The target was an IS200/IS605 family transposase from Bacteroidota.

Target sequence: MANTYHQLYIQAVFAVKYRRAVLKKEWRPQLLAVIGNLINESNCKTIIVNGVEDHVHCFFGLRPVVAISDLMKSVKAKSSKYINDHALTPQRFEWQTGYGVFSYRQRDVDMIFKYIQNQEAHHRKESFKEEYLKCLKEFQIDYDEQYIFNELE

Starting binder sequence: NKLREEAKALNAEFKAEAKRHGVKVSKAPDGQEVPLSDDDDVDPTEGLDLSDEDLEDYIDLLLLFMSILKDLFQ

Here is the predicted structure of the unmutated complex.
């Protein structure tokens, strides 16, 4: 059965470079709509796009012919161009390098939709260093505390 | 370097945690394809010439994904 790859549903997430809180409420809805349209134009079916001041969640149905890397490259390039062409941020806007995806089945769709719909409660409250160190300790990964304090060198 | 080793270990733990909850997760630097299959040992940054800044971005994205996973299954 050609489409029994079980209705793959993708949550794609990407963040603003340096986690700058520049996606302002005054124009964020327009950006989210642009992103949703870009996904639809790429032969996927947008379910919801939402975001906060420093990152975006895209939830969509994936068609098997679509390479996610090509989709994300196109969406990130065109949405950053939209932001810069309209001078929506005080400095040149960039997305953070990289993207991540969760893949879900049909039975998860309602749960994920509600999660993405309520994104305002999902702000990271700790500094990058604090969160990074916490994760290393949680998973018992060796680290050099002095190295972490000095940033990436 | 040490940062890349830490990122690789965190990625492995994240994939293991996601698998325990029946969720498939993948992430990659821009331009690299993510597998949608269960390949928990693949480090998508392996063999790539990432700057320290790009690697930091990748780690931050990993941390964001771990937060999402925990929110879904807490």
């Amino acid at each position: 059965m050609a489409n029994t790859y079980h209705q793959l549903y993708i949550q794609a997430v990407f963040a603003v470079k340096y986690r700058r809180a520049v996606l302002k409420k005054e124009w964020r809805p327009q950006l989210l709509a642009v992103i949703g349209n870009l996904i639809n134009e790429s032969n996927c079916k947008t379910i919801i796009v939402n975001g906060v001041e420093d990152h975006v969640h895209c939830f969509f149905g994936l068609r098997p012919v679509v390479a996610i890397s090509d989709l994300m490259k196109s969406v990130k390039a065109k949405s950053s161009k939209y932001i810069n062409d309209h001078a929506l941020t005080p400095q040149r806007f960039e997305w953070q390098t990289g993207y991540g995806v969760f893949s879900y089945r049909q039975r998860d769709v309602d749960m994920i939709f509600k999660y993405i719909q309520n994104q305002e409660a999902h702000h990271r409250k700790e500094s990058f260093k604090e969160e990074y160190l916490k994760c290393l300790k949680e998973f018992q990964i060796d680290y050099d505390e002095q190295y972490i304090f000095n940033e990436l060198e | 370097n040490k940062l890349r080793e830490e990122a690789k270990a965190l990625n492995a733990e994240f994939k293991a945690e996601a698998k325990r909850h029946g969720v498939k997760v993948s992430k990659a630097p821009d331009g690299q394809e993510v597998p949608l299959s269960d390949d928990d040992d693949v480090d998508p940054t392996e063999g790539l010439d990432l700057s320290d800044e790009d690697l930091e971005d990748y780690i931050d994205l990993l941390l964001l994904f771990m937060s999402i996973l925990k929110d879904l299954f807490q």

All structures and binding effects here were predicted by computer, not measured at the bench.

## Trial 1: K27V

We begin in the binder's strand, where Lys27 only grazed the target's Tyr99 and Gly100. With K27V, predicted affinity rose sharply, and this design became the baseline. Val27 lay lightly against Gly100, and binder Leu36 gained contact with target Val101 and Ser103. Valine favors extended backbones, so it probably steadied the strand that paired with the target's own.

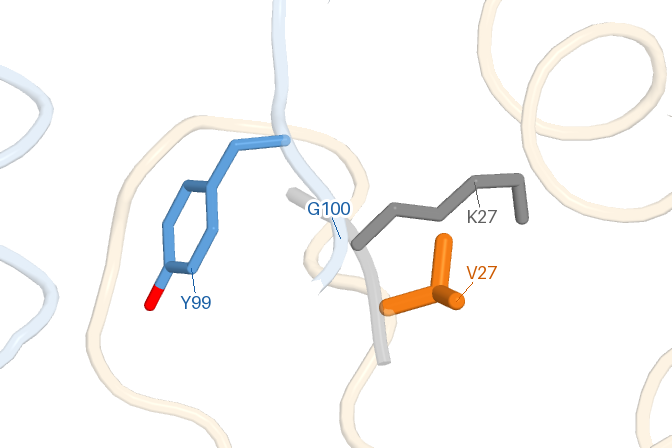
K27V beside Tyr99 and Gly100, with the old side chain gray, the new one orange and target residues blue. Throughout, dashed lines are the polar contacts of just the one model drawn; the text follows the consensus of the predictions, so the two can differ.

## Trial 2: K24R/E53P

Binder Lys24 shared a backbone hydrogen bond with target Ser103, while Glu53, in helix 2, formed a salt bridge with target Lys17 and hydrogen-bonded to Tyr18. The pair of swaps was expected to hurt and was dropped. Arg24 preserved the backbone bond, but Pro53 had no lasting contact. Losing glutamate's polar partners may explain the result, though neither swap was tested alone.

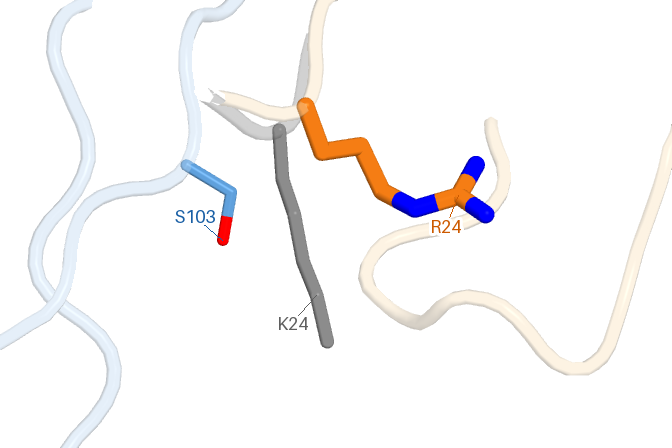
K24R beside target Ser103, with the old binder overlaid on the new pose.

## Trial 3: L61N/F65M

In binder helix 2, Leu61 rested against target Gly98 and Tyr99, and Phe65 against Val13 and Gly100 through Phe102. Together, the swaps were predicted to boost binding, and both joined the baseline. Asn61 hydrogen-bonded to target Gln96 and the Thr97 backbone, while Met65 kept phenylalanine's partners. An amide may suit that backbone, or flexible methionine may fit more easily; the credit could not be divided.

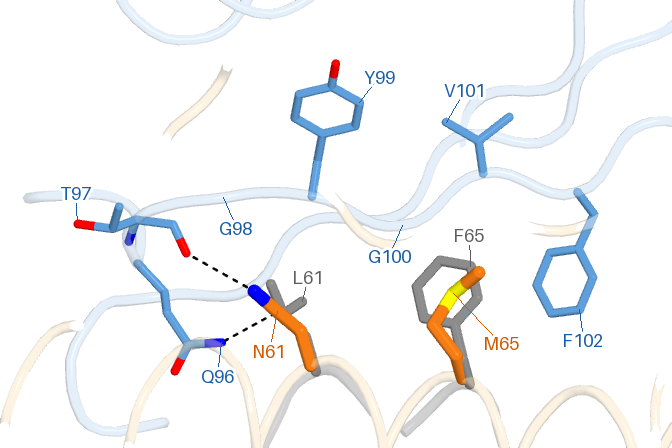
L61N/F65M along the target stretch from Gln96 to Phe102.

## Trial 4: V25L

Back in the binder's strand, Val25 touched target Phe102. Predicted affinity rose with leucine, so V25L was carried forward. Leu25 met the same ring, and binder helix 1 gained contacts with target Tyr132 and Tyr143. The longer hydrophobic side chain plausibly filled the space beside Phe102 better.

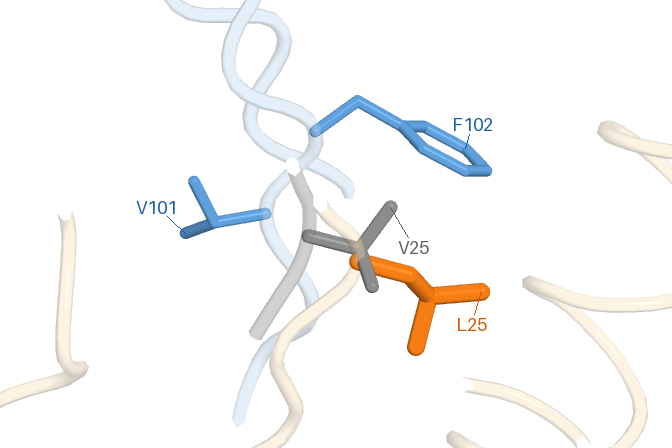
V25L near target Val101 and Phe102, with the old binder overlaid on the new pose.

## Trial 5: E33M

Glu33, in a binder loop, lay along target Ala67 through Ser69, hydrogen-bonding to the Ile68 and Ser69 backbone and the serine's side chain. Methionine was predicted to diminish binding greatly, and the baseline stood. Met33 touched target Ile68 and Val101, but the hydrogen bonds vanished and the binder shifted. Glutamate likely anchored the loop in a way that a greasy side chain could not.

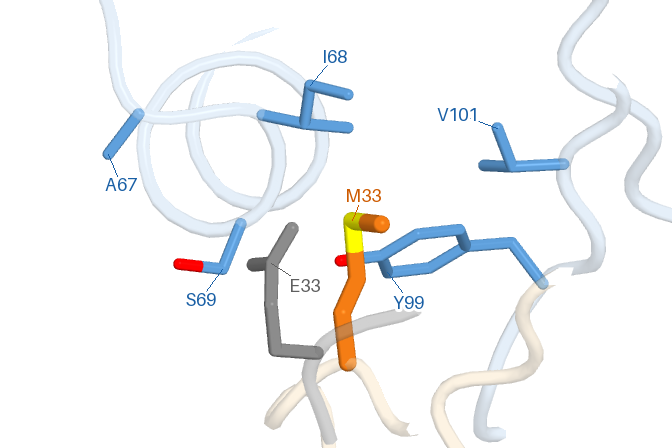
E33M among target Ala67, Ile68, Ser69, Tyr99 and Val101.

## Trial 6: E13A

In binder helix 1, Glu13 leaned on target Phe139. Trimming it to alanine left predicted affinity about the same, and the swap was not kept. Ala13 still reached the ring, which suggested that this contact needed neither charge nor length.

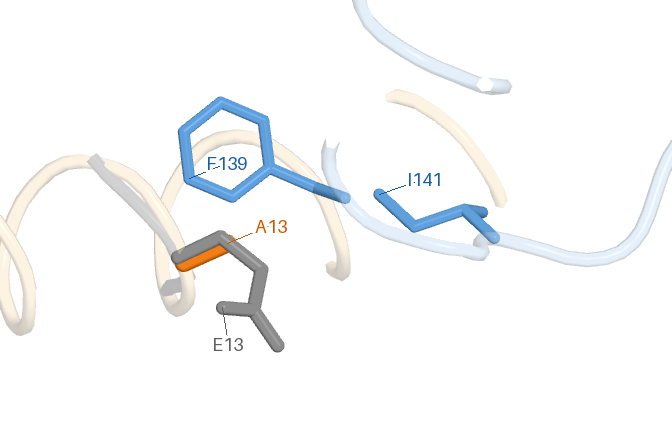
E13A beside target Phe139 and Ile141.

## Trial 7: D60P/L63S

Binder Asp60 formed salt bridges with target Arg19 and Arg124 and hydrogen-bonded to Gln96. A turn along the helix, Leu63 nestled among target Phe128, Glu131, Tyr132 and Cys135. Predicted affinity fell steeply with these swaps, and both were discarded. Pro60 merely brushed Gln96, and Ser63 held no stable contact. Lost charge pairing, lost hydrophobic burial and proline's disruption of the helix could all have contributed.

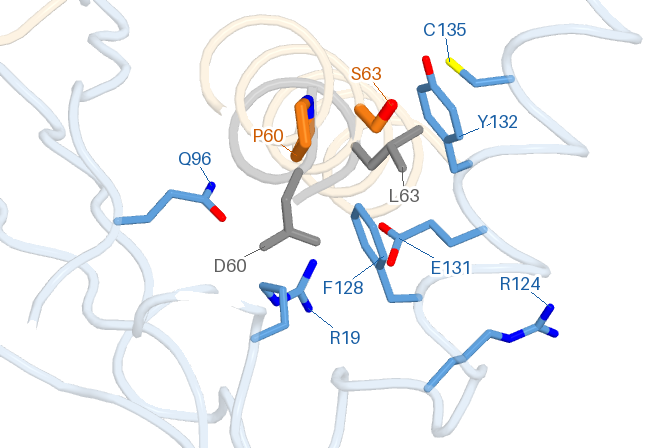
D60P/L63S with target Arg19, Gln96, Arg124, Phe128, Glu131, Tyr132 and Cys135.

## Trial 8: L64Y

The binder's Leu64 sat against target Val13, Arg19 and His55. Tyrosine was expected neither to help nor to hurt, so leucine stayed. Tyr64 kept Val13 and His55, gave up Arg19 and hydrogen-bonded to target His57. There was apparently room for a ring, with gains and losses roughly cancelling.

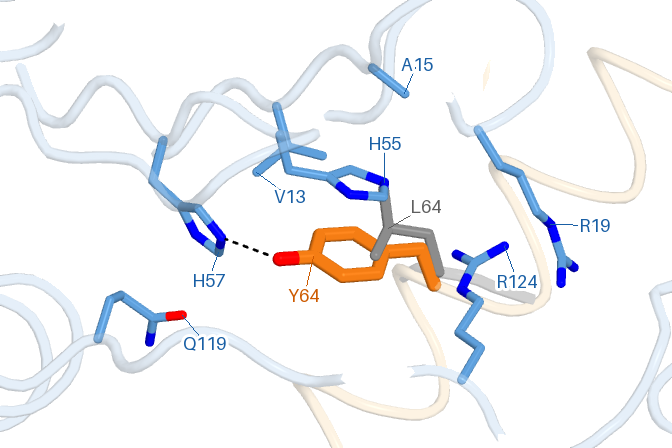
L64Y among target residues including Val13, Arg19, His55 and His57.

## Trial 9: L64V

What about shortening that same leucine, beside target Val13, Arg19 and His55? Predicted binding hardly moved, and the baseline was unchanged. Binder Val64 retained Arg19 and His55 but no longer reached Val13, so that contact seemed dispensable.

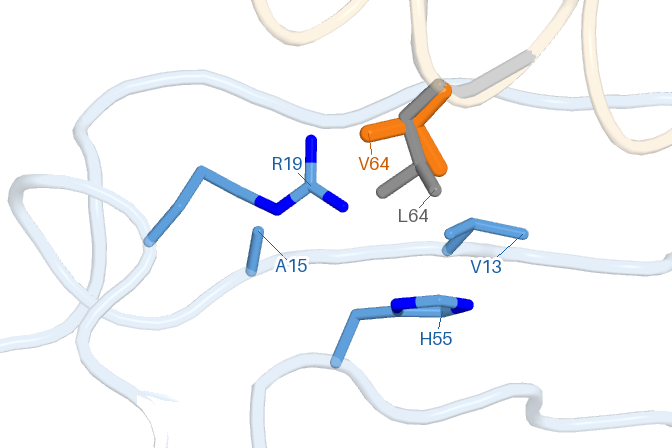
L64V facing target Val13, Ala15, Arg19 and His55.

## Trial 10: E6K

This swap reversed the charge of binder Glu6, which hydrogen-bonded to target Tyr132 and touched Leu136 and Tyr143. Predicted affinity held roughly level, and the swap was not adopted. Lys6 found no consistent partner, and binder Lys2, Leu3 and Ala9 also lost contacts. This end of helix 1 probably contributed less than its contacts suggested.

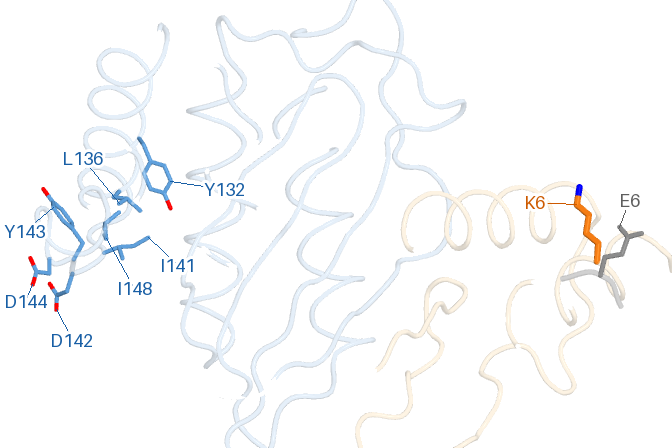
E6K near target residues including Tyr132, Leu136 and Tyr143.

## Trial 11: E13W

Here tryptophan replaced binder Glu13, the neighbor of target Phe139. The swap was predicted to diminish binding and was set aside. Trp13 touched target Cys135 as well as Phe139, while the start of helix 1 lost contacts. Since alanine had been tolerated, the likelier problem was added bulk rather than the missing charge.

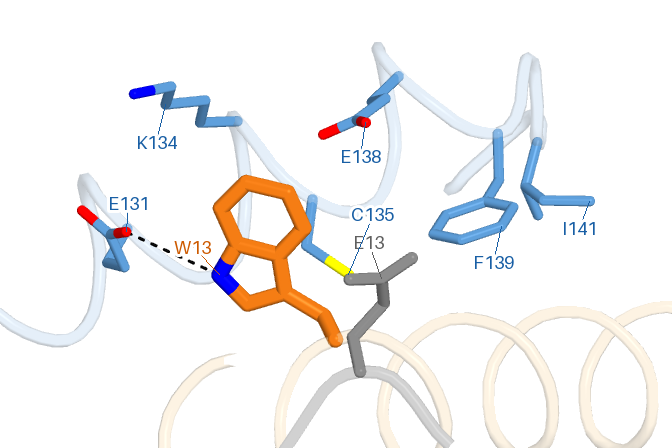
E13W near target residues including Cys135, Glu138 and Phe139.

## Trial 12: K2N/Q32E

Binder Lys2 formed a salt bridge with target Asp142 and touched Tyr143, while the backbone of binder Gln32 hydrogen-bonded to target Tyr99. The combination was expected to hurt badly and went no further. Asn2 lost its hold, and Glu32 only skimmed target Ser69, Lys73 and Tyr99, without the backbone bond. The missing salt bridge, a disturbed loop or both could have been responsible.

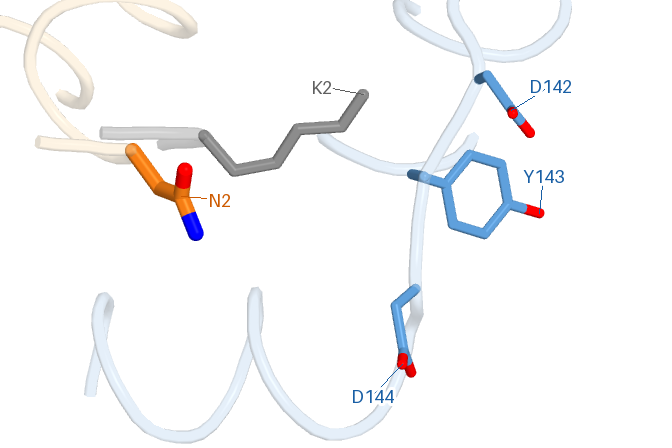
K2N beside target Asp142, Tyr143 and Asp144.

## Trial 13: L64Q

Binder Leu64, against target Val13, Arg19 and His55, next became polar glutamine. There was little change in predicted affinity, and leucine again remained. Gln64 hydrogen-bonded to Arg19 and still touched His55. The partly polar surroundings may explain why such different side chains were tolerated.

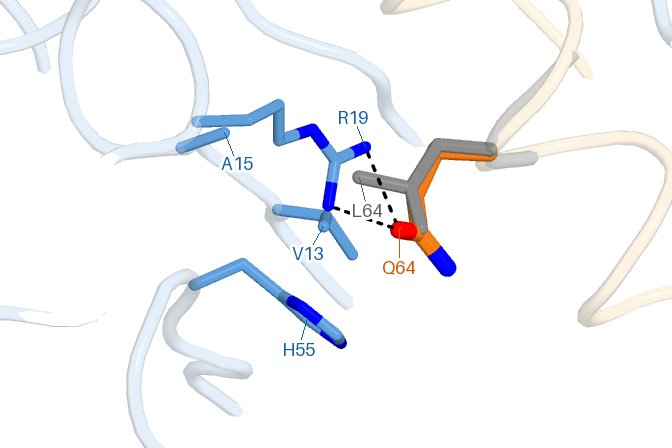
L64Q with target Val13, Ala15, Arg19 and His55.

## Trial 14: L69N/D71F

Near the end of binder helix 2, Leu69 contacted target Phe102, and Asp71 hydrogen-bonded to target Tyr115. The swaps brought a large fall in predicted affinity, and neither was retained. Asn69 stayed beside Phe102, while Phe71 left Tyr115 for target His122. A polar amide in a hydrophobic patch and a lost hydrogen bond were both plausible costs, but the trial could not separate them.

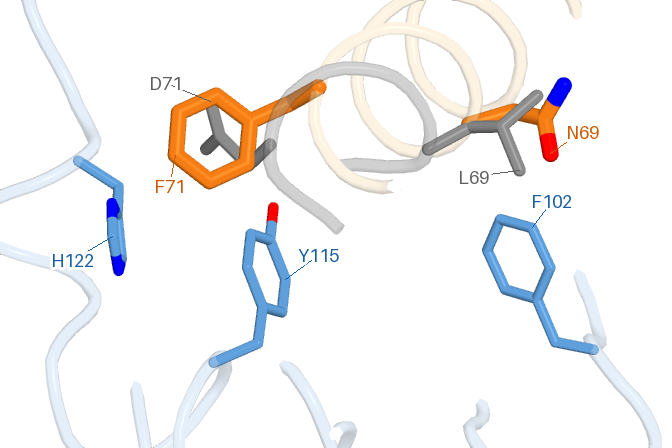
L69N/D71F with target Phe102, Tyr115 and His122.

## Trial 15: V27G

In the baseline, binder Val27 made only glancing contact with target Tyr99 and Gly100. Removing its side chain was predicted to diminish binding severely, so valine stayed. Gly27 brushed the same residues, leaving local contacts unable to explain the drop. Backbone preference offered a likely reason, since valine favors a strand more than either lysine or flexible glycine does.

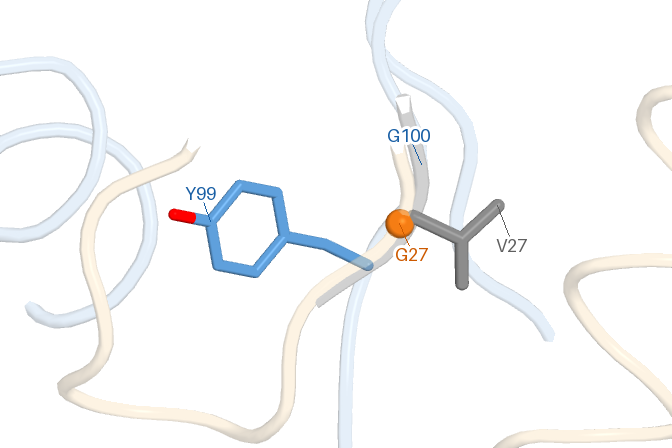
V27G beside target Tyr99 and Gly100.

## Trial 16: D57E/L72I

Binder Asp57 touched target Gln96 and hydrogen-bonded to Thr97, while binder Leu72 lay against target Ile112 and Tyr115. Predicted binding was essentially unchanged, and the pair was not taken forward. Glu57 gained a salt bridge with target Lys17 but lost the bond to Thr97's backbone. Ile72 added contact with target Met111, and binder Asp71 lost its hydrogen bond to Tyr115. Both swaps conserved side-chain character, which probably limited their effect.

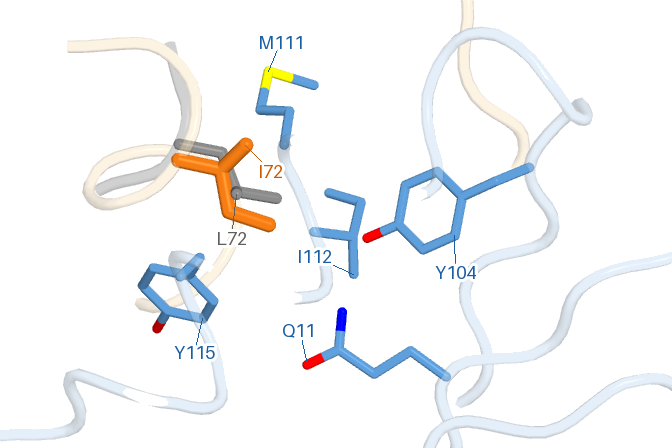
L72I among target Gln11, Tyr104, Met111, Ile112 and Tyr115.

## Trial 17: D30S

In the binder's loop, Asp30 formed a salt bridge with target Lys76, touched Thr97 and hydrogen-bonded to the Gly98 backbone. Predicted affinity fell with serine, and aspartate was kept. Ser30 made only faint contact with Gly98. Short and uncharged, it presumably could not hold both the lysine and the backbone.

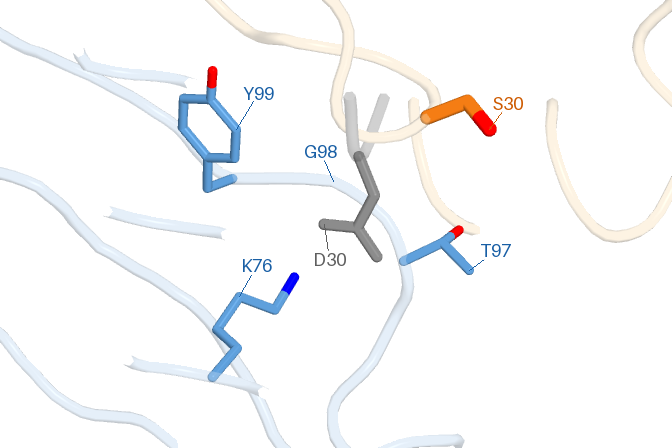
D30S near target Lys76, Thr97, Gly98 and Tyr99.

## What the target wanted

The best design came from trial 4 and carried V25L/K27V/L61N/F65M. Its predicted binding was far better than the starting binder's, and its interface was modelled with confidence.

Final binder sequence: NKLREEAKALNAEFKAEAKRHGVKLSVAPDGQEVPLSDDDDVDPTEGLDLSDEDLEDYIDNLLLMMSILKDLFQ

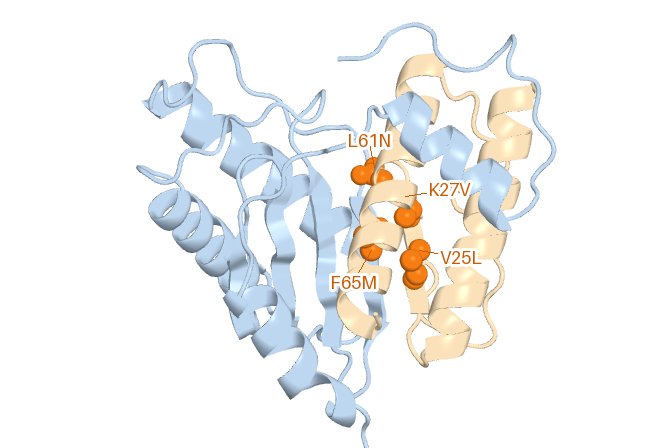
The whole final complex, with the target pale blue, the binder pale orange and side chains that differ from the start as orange spheres.

The predictions favored a binder strand paired with target Tyr99 through Ser103, with strand-forming valine at 27 and leucine at 25 against target Phe102. In the following loop, they favored acidic side chains: Asp30 for target Lys76, and Glu33 for the target backbone at Ile68 and Ser69.

Along binder helix 2, they preferred polar Asn61 together with flexible, hydrophobic Met65. They also favored keeping Asp60 toward the target's arginines, hydrophobic Leu63 and Leu69 against its aromatic residues, and Asp71 near target Tyr115, although all of this evidence came from paired swaps. The same caution applied to keeping binder Lys2 and Gln32.

Binder position 64 tolerated varied side chains, 6 accepted lysine, and 13 accepted alanine. The choices to avoid, by these predictions, were glycine or lysine at 27, tryptophan's bulk at 13, removal of the loop's acidic anchors, and the combinations that put proline in place of helix 2's salt bridges.